Substitutions in an antibody against a Bifidobacterium DUF4143 protein

The target is a DUF4143 domain-containing protein from Bifidobacterium: MGGTNRIAYYRDEKGLEVDVILELVDGRWAAVGIKLSDLKVMEKNVDKLHAFKEKVCGNPLSQVREPEFMAFIVGRGDIAYRRDDGILVLPIATLGA

The starting binder is an antibody Fv: VH: EVQLQQSGAELVKPGASVKLSCTASGFTTTYYAMHWVKQRPEQGLEWIGRILLSNGDTKYDPKFQGKATITADTSSNTAYLQLSSLTSEDTAVYYCARLTGKRYWGQGTTLTVSS VL: DIVLTQSQKFMSTSVGDRVSVTCKASQNISMLLAWYQQKPGQSPKALIYSADTRASGVPDRFTGSGSGTDFTLTISNVQSEDLAEYFCQQSLNAPTTFGGGTKLEIK

Computed backbone of the complex, before any changes:
């Protein structure tokens, strides 16, 4: 079991939204945003992805461990890279290679 | 609205140290890097380094290793640039900036190193 | 280090003209390039990021293009207030580097 175990979508009552939650075996997980059409939209959603992590990991009742990674899948570009805040930026063109 | 407000101009003697500050307002998170940039007319814009406000991680241009120390206080959203062993080559305008995603620049702090 | 070269240090133009400022990267940086305008006595102001995305409040006569290693800032219908120095900046890798600048003079 080295891959993803299931995929989920998250939205809360305040409109905080994450496109994909990747649940891995043994309780590991990752959060992924999909922003294929507009890189400007990706930048606006950086704060939302961090807010999601803080909400989920800061809840004392849940005891959720930190995600293995957070990422955006984007439609433009030909180089995967890591932002200074640790979020991965994965152009869709690089995922099939 | 995001704003980067820098500390005022400094006049210091050679050999001294100085600590410049940059306070961010209008940001809702600490998950951005604060960069420091040096500008002298003949040298253009020179990247000094950056600090990631979420965990304090720093990176420096090798030219500034030992010269510059970047720190931050996340409770006040303030980044600092400390410059040591000042010489006339350190006379410049120093900017704090966000250089990824949307770009923001402080107004600049003029440092003059003079005997 | 990724070197950004702006081959023209000075350019002269007239109001109403179209000018292009170039920036060449020493390696593929995809579209991770920004353009800044710096007017005399002022801090830099962002014009373009992600190679072709205008920053908020920037007039549409400023256009960015290119990807990979070759990038261009085009100013259509140049105005007298466009008197400034223009810098490119890459955001792929640290150290984050800048081009040497291009000073635009308005006749």
């Amino acid at each position: 079991m080295g891959g993803t175990n299931r995929i989920a979508y998250y939205r809360d009552e305040k409109g905080l939204e994450v496109d994909v939650i990747l649940e891995l075996v043994d309780g590991r997980w990752a959060a992924v945003g999909i922003k294929l059409s507009d890189l400007k939209v990706m930048e606006k959603n950086v704060d939302k992805l961090h807010a999601f992590k803080e909400k989920v990991c800061g809840n004392p009742l849940s005891q959720v461990r930190e995600p293995e990674f957070m990422a955006f899948i984007v439609g433009r570009g030909d180089i995967a890279y890591r932002r200074d805040d640790g979020i991965l930026v994965l152009p869709i063109a690089t995922l099939g290679a | 609205e995001v704003q980067l407000q820098q500390s005022g101009a400094e006049l210091v003697k050679p050999g001294a140290s100085v600590k410049l500050s940059c306070t961010a307002s209008g940001f809702t998170t600490t998950y951005y890097a604060m960069h420091w940039v040096k500008q002298r007319p003949e040298q253009g814009l020179e990247w000094i380094g950056r600090i990631l406000l979420s965990n304090g991680d720093t990176k420096y241009d090798p030219k500034f290793q030992g010269k510059a120390t970047i720190t931050a206080d996340t409770s006040s959203n303030t980044a600092y640039l400390q410059l040591s062993s000042l010489t006339s080559e350190d006379t410049a305008v120093y900017y704090c900036a966000r250089l990824t995603g949307k770009r923001y620049w402080g107004q600049g702090t003029t440092l003059t190193v003079s005997s | 280090d990724i070197v950004l070269t702006q081959s023209q240090k000075f350019m002269s133009t007239s109001v109403g003209d179209r000018v292009s400022v170039t920036c060449k990267a020493s390696q593929n940086i995809s579209m991770l390039l920004a353009w800044y305008q710096q007017k005399p006595g002022q801090s830099p102001k962002a014009l373009i990021y992600s190679a072709d995305t205008r920053a908020s409040g920037v007039p549409d006569r400023f256009t960015g293009s290119g990807s990979g290693t070759d990038f261009t800032l085009t100013i259509s219908n140049v105005q007298s207030e466009d008197l400034a120095e223009y810098f490119c900046q890459q955001s792929l890798n640290a150290p984050t580097t800048f081009g040497g600048g291009t000073k635009l003079e308005i006749k």

The site includes target helix residues L39, K40, D47, H50 and E54, the strand from Y81 to R83, and loop residues D78, I79, D84 and D85. Antibody residues are marked HC (heavy chain) or LC (light chain) and numbered sequentially along each chain. Every structure and effect on binding here is computed, not measured. Each design is compared with the template, the best design so far.

What does LC L92I do to the strength of the complex? It is predicted to weaken it. The leucine rests against target I79 and Y81, whereas the isoleucine design cannot be placed reliably. Branching nearer the backbone may fit this hydrophobic patch less well.

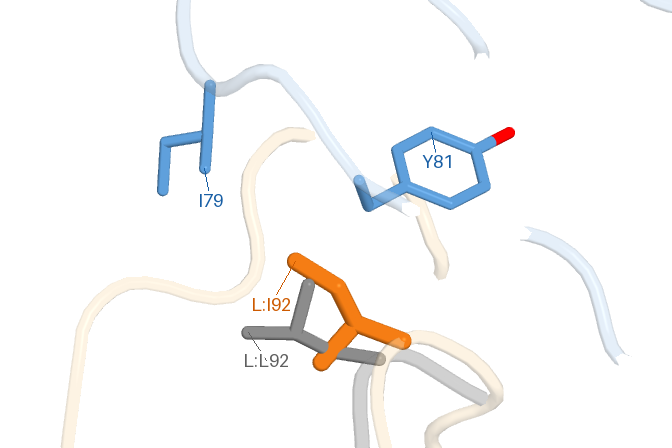
LC L92I beside target I79 and Y81, with the old side chain gray, the new one orange and target residues blue. In every panel, a dashed line is a polar contact in that particular model; the description keeps to bonds found in a majority of the models.

Does LC D52Q cost us anything in binding? Yes, predicted binding falls. The aspartate forms a salt bridge with target R76, which neutral glutamine cannot do. That is a plausible cause, though the new contacts are uncertain.

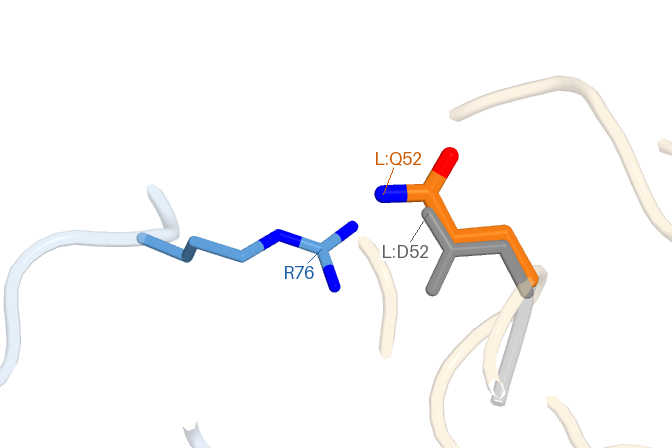
LC D52Q near target R76, overlaid on the template's pose.

Does HC T28N damage binding? It does; modelled binding suffers. The threonine only grazes target D47, and the asparagine has no dependable placement, so the contacts do not explain the loss.

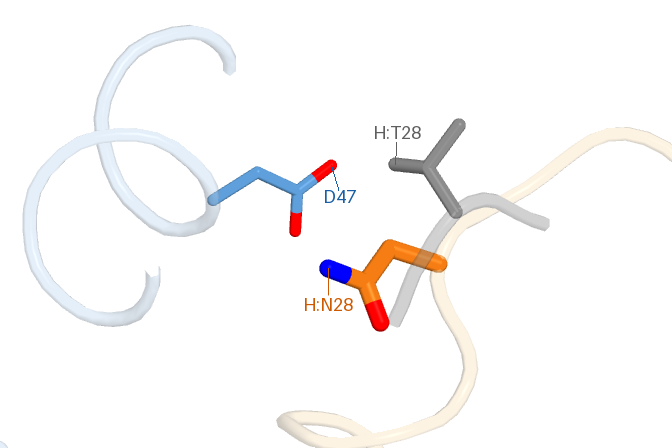
HC T28N near target D47, overlaid on the template's pose.

How does HC A33I affect the strength of the complex? The computed complex weakens. The alanine's methyl group sits against target D84. Isoleucine may be too bulky and greasy beside that carboxylate, although its position is unresolved.

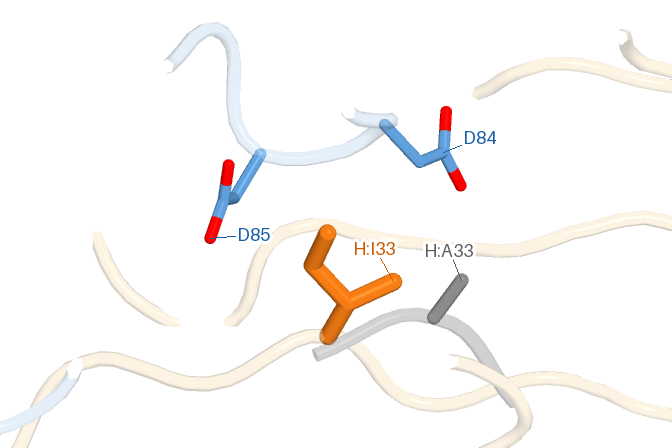
HC A33I beside target D84 and D85.

Do LC S30T, Y49K and S50A together cost us anything? Yes, some predicted binding is lost. LC S30 hydrogen-bonds to the side chain and backbone of target D78 and touches I79. LC Y49 brushes target K40, and LC S50 brushes L39 and R76. A lysine near K40 could be repelled, but the new arrangement is uncertain and no substitution can be singled out.

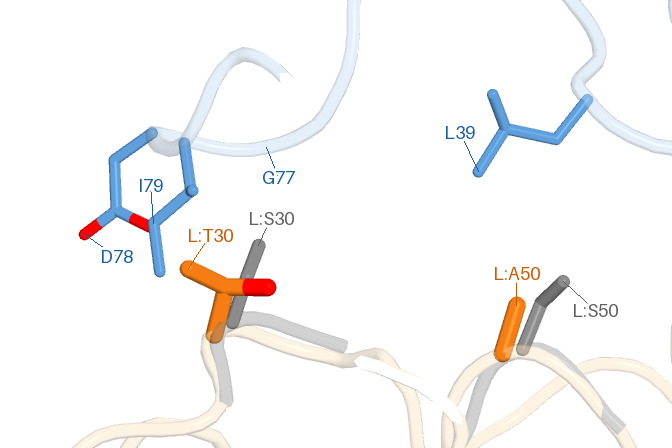
LC S30T and S50A with target L39, G77, D78 and I79, overlaid on the template's pose.

Does LC T96Y harm binding? It doesn't; predicted binding is stable. The threonine has no lasting target contact, while tyrosine just reaches target D84. Meanwhile HC L52 loses its packing against target D85, perhaps offsetting any gain. The starting design remains the template.

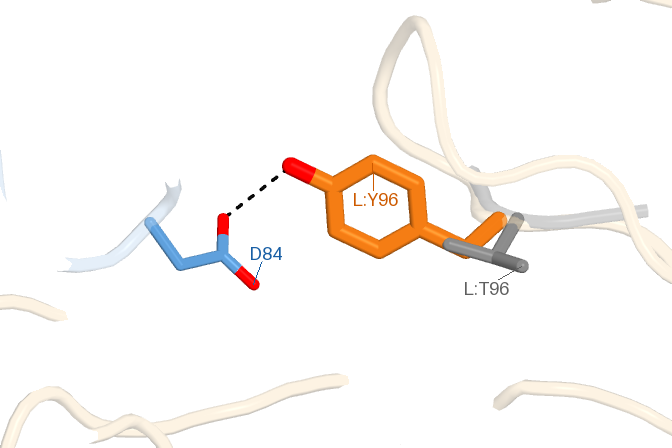
LC T96Y beside target D84.

What do HC L53F and T100S do to the complex? They are predicted to strengthen it, and both enter the template. HC T100 only skims target D84, but the smaller serine hydrogen-bonds to it. Neither residue at HC 53 keeps a target contact. Elsewhere, HC Y31 gains packing against target D47 and A51, and HC Y32 hydrogen-bonds to D47. Lost are HC R50's salt bridge to D84, HC L52's packing against D85 and LC N28's hydrogen bond to D78. The serine is a tempting explanation, but neither substitution is tested alone.

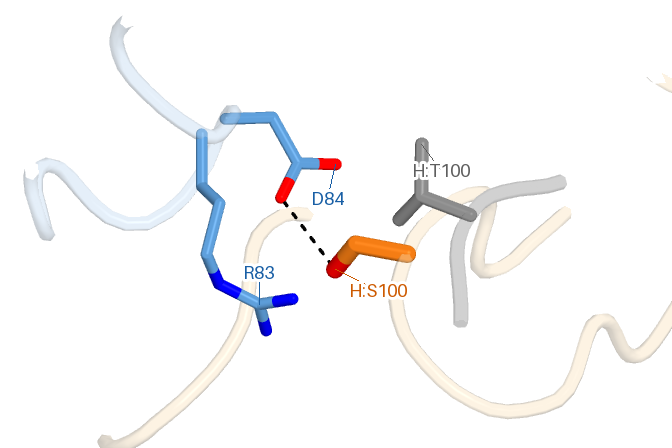
HC T100S beside target R83 and D84.

Is there a cost to HC L52I? Yes, computed binding drops. Both isomers touch target D84 and D85 lightly, but HC Y31 loses its packing against target A51. The altered branching may nudge the neighbouring loop.

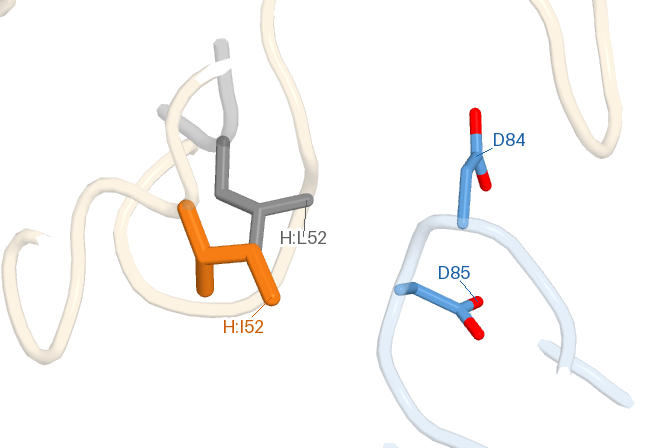
HC L52I beside target D84 and D85.

Do HC Y31N and LC Y49V damage binding? They do; predicted binding suffers badly. HC Y31 lies across target D47, H50, A51 and E54, with a backbone hydrogen bond to H50, while LC Y49 now has no persistent contact. Asparagine probably cannot cover the helix as the ring does, though the substitutions come together and the resulting structure is unreliable.

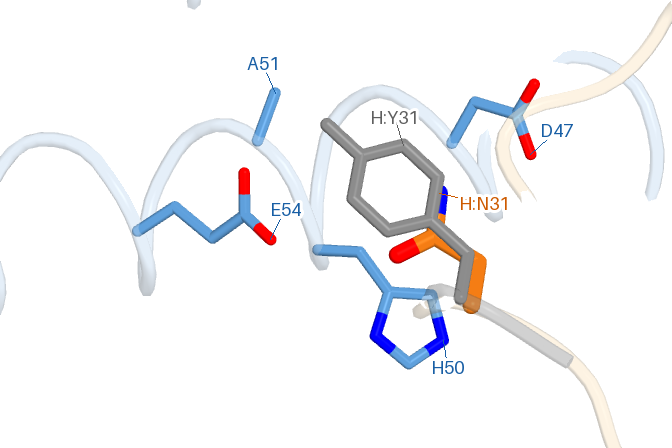
HC Y31N with target D47, H50, A51 and E54, overlaid on the template's pose.

What do LC L32M, Y49L and S50G do to the strength of the complex? They weaken it greatly in the prediction. LC L32 leans on target Y81, LC S50 skims L39 and R76, and LC Y49 has no regular partner. Methionine and glycine both add flexibility, which might loosen this surface, but there is no trustworthy new structure to confirm it.

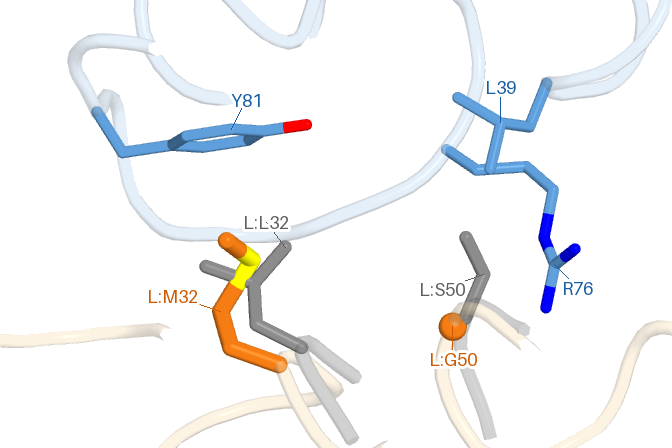
LC L32M and S50G with target L39, R76 and Y81, overlaid on the template's pose.

Does LC S91H cost us any binding? No, it gains predicted binding and joins the template. Neither serine nor histidine keeps contact with the target, so the contacts leave this gain unexplained.

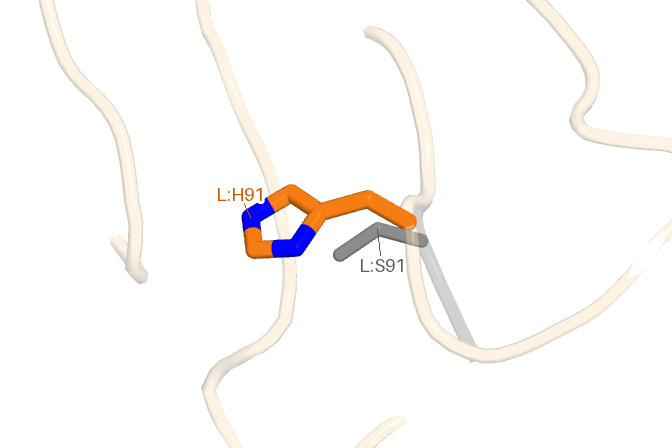
LC S91H, with no target residue close enough to draw.

Do LC N28G, I29T and T53F hurt binding? They do; modelled binding falls sharply. LC N28 lightly touches target D78 and I79, LC I29 grazes I79, and LC T53 sits against K40. The new contacts cannot be assigned. A looser loop near I79 or a crowded ring near K40 could each be responsible.

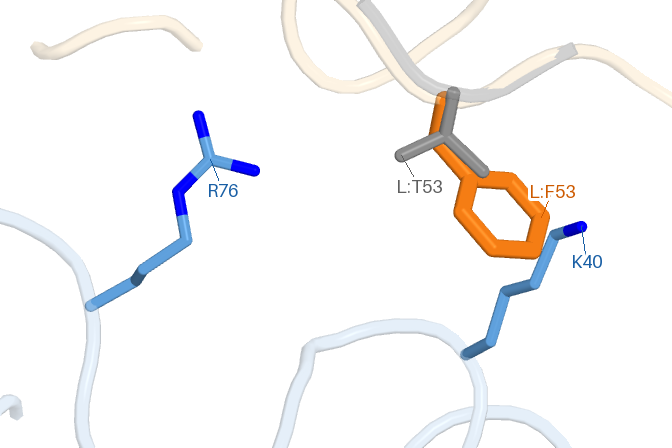
LC T53F near target K40 and R76, overlaid on the template's pose.

What does HC L52I do now that the template carries LC H91? It again weakens the predicted complex. Leucine brushes target D84 and D85, isoleucine only D84. HC Y31 again loses target A51, along with its backbone hydrogen bond to H50. The repeat suggests that side-chain shape here influences how the neighbouring loop meets the helix.

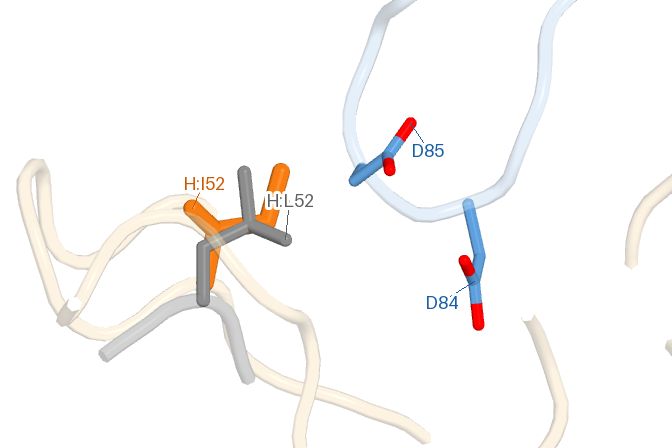
HC L52I beside target D84 and D85.

Do LC M31I, A55Q and T96Y carry a cost? No, computed binding improves, and the template takes all three. LC M31 contacts target L39, R76 and G77, whereas isoleucine settles against L39 and K40. LC D52 likewise moves its salt bridge from R76 to K40. LC Y96 presses against target D84, where threonine had no lasting contact, and LC 55 has no regular partner before or after.

HC R50 also gains a hydrogen bond to target D84's backbone, and HC L52 regains packing against D85. HC Y31 loses a hydrogen bond to target E54, and LC S30 its packing against I79. Since LC T96Y alone was neutral earlier, any benefit from it probably depends on the other changes.

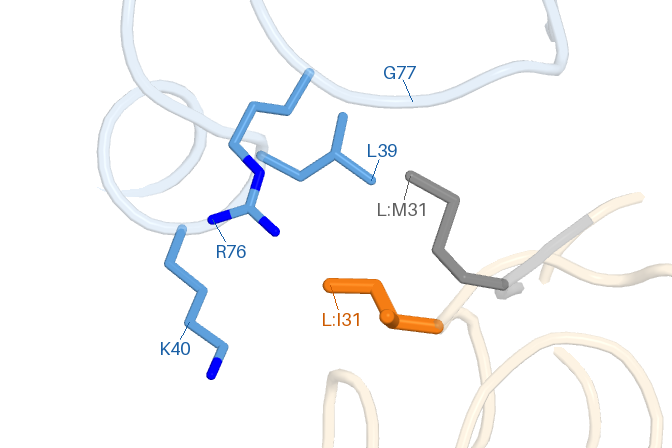
LC M31I beside target L39, K40, R76 and G77.

Does HC S54W damage binding? It does; predicted binding suffers heavily. Serine just reaches target K53, while tryptophan lies against D85, and LC N28 loses its hydrogen bond to target D78. The large ring may shield D85's charge from water or tilt the antibody.

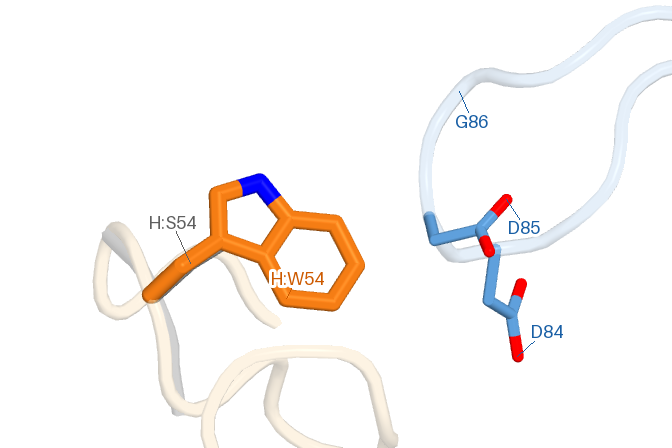
HC S54W with target D84, D85 and G86, the old binder overlaid on the new pose.

The best design carries HC L53F and T100S with LC M31I, A55Q, S91H and T96Y: VH: EVQLQQSGAELVKPGASVKLSCTASGFTTTYYAMHWVKQRPEQGLEWIGRILFSNGDTKYDPKFQGKATITADTSSNTAYLQLSSLTSEDTAVYYCARLSGKRYWGQGTTLTVSS VL: DIVLTQSQKFMSTSVGDRVSVTCKASQNISILLAWYQQKPGQSPKALIYSADTRQSGVPDRFTGSGSGTDFTLTISNVQSEDLAEYFCQQHLNAPYTFGGGTKLEIK

It is predicted to bind far better than the start, with moderate confidence in the modelled interface.

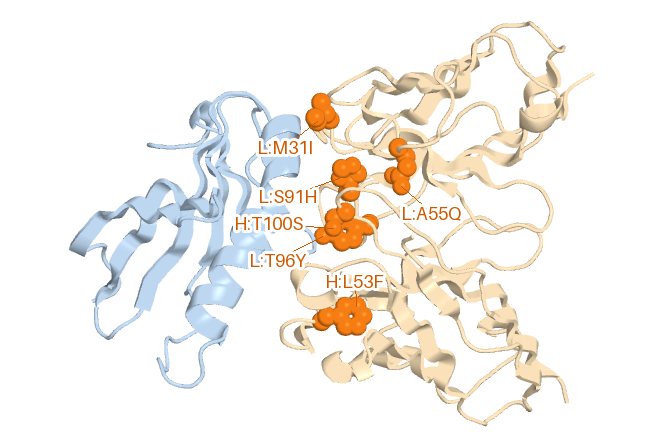
The final complex, with the target pale blue, the binder pale orange and side chains that differ from the start as orange spheres.

So what does this target want? The predictions favor an aromatic ring at HC 31 across the target helix from D47 to E54, flanked by hydrogen bonds from HC T30 and Y32. Around target D84 and D85 they favor hydrogen-bond donors (HC H35, R50 and S100), a small residue at HC 33 and leucine at HC 52, with room for tyrosine at LC 96.

On the other side, they favor leucines at LC 32 and 92 against target Y81, a polar LC N28 by D78, a hydrophobic LC 31 against L39, and an acid at LC 52 to pair with K40 or R76. Histidine at LC 91 helps for reasons unseen. They argue against isoleucine at HC 33, HC 52 or LC 92, asparagine at HC 28, glutamine at LC 52 and tryptophan at HC 54. Every design replacing LC Y49 also fares worse, though always alongside other substitutions, so keeping it is the cautious choice.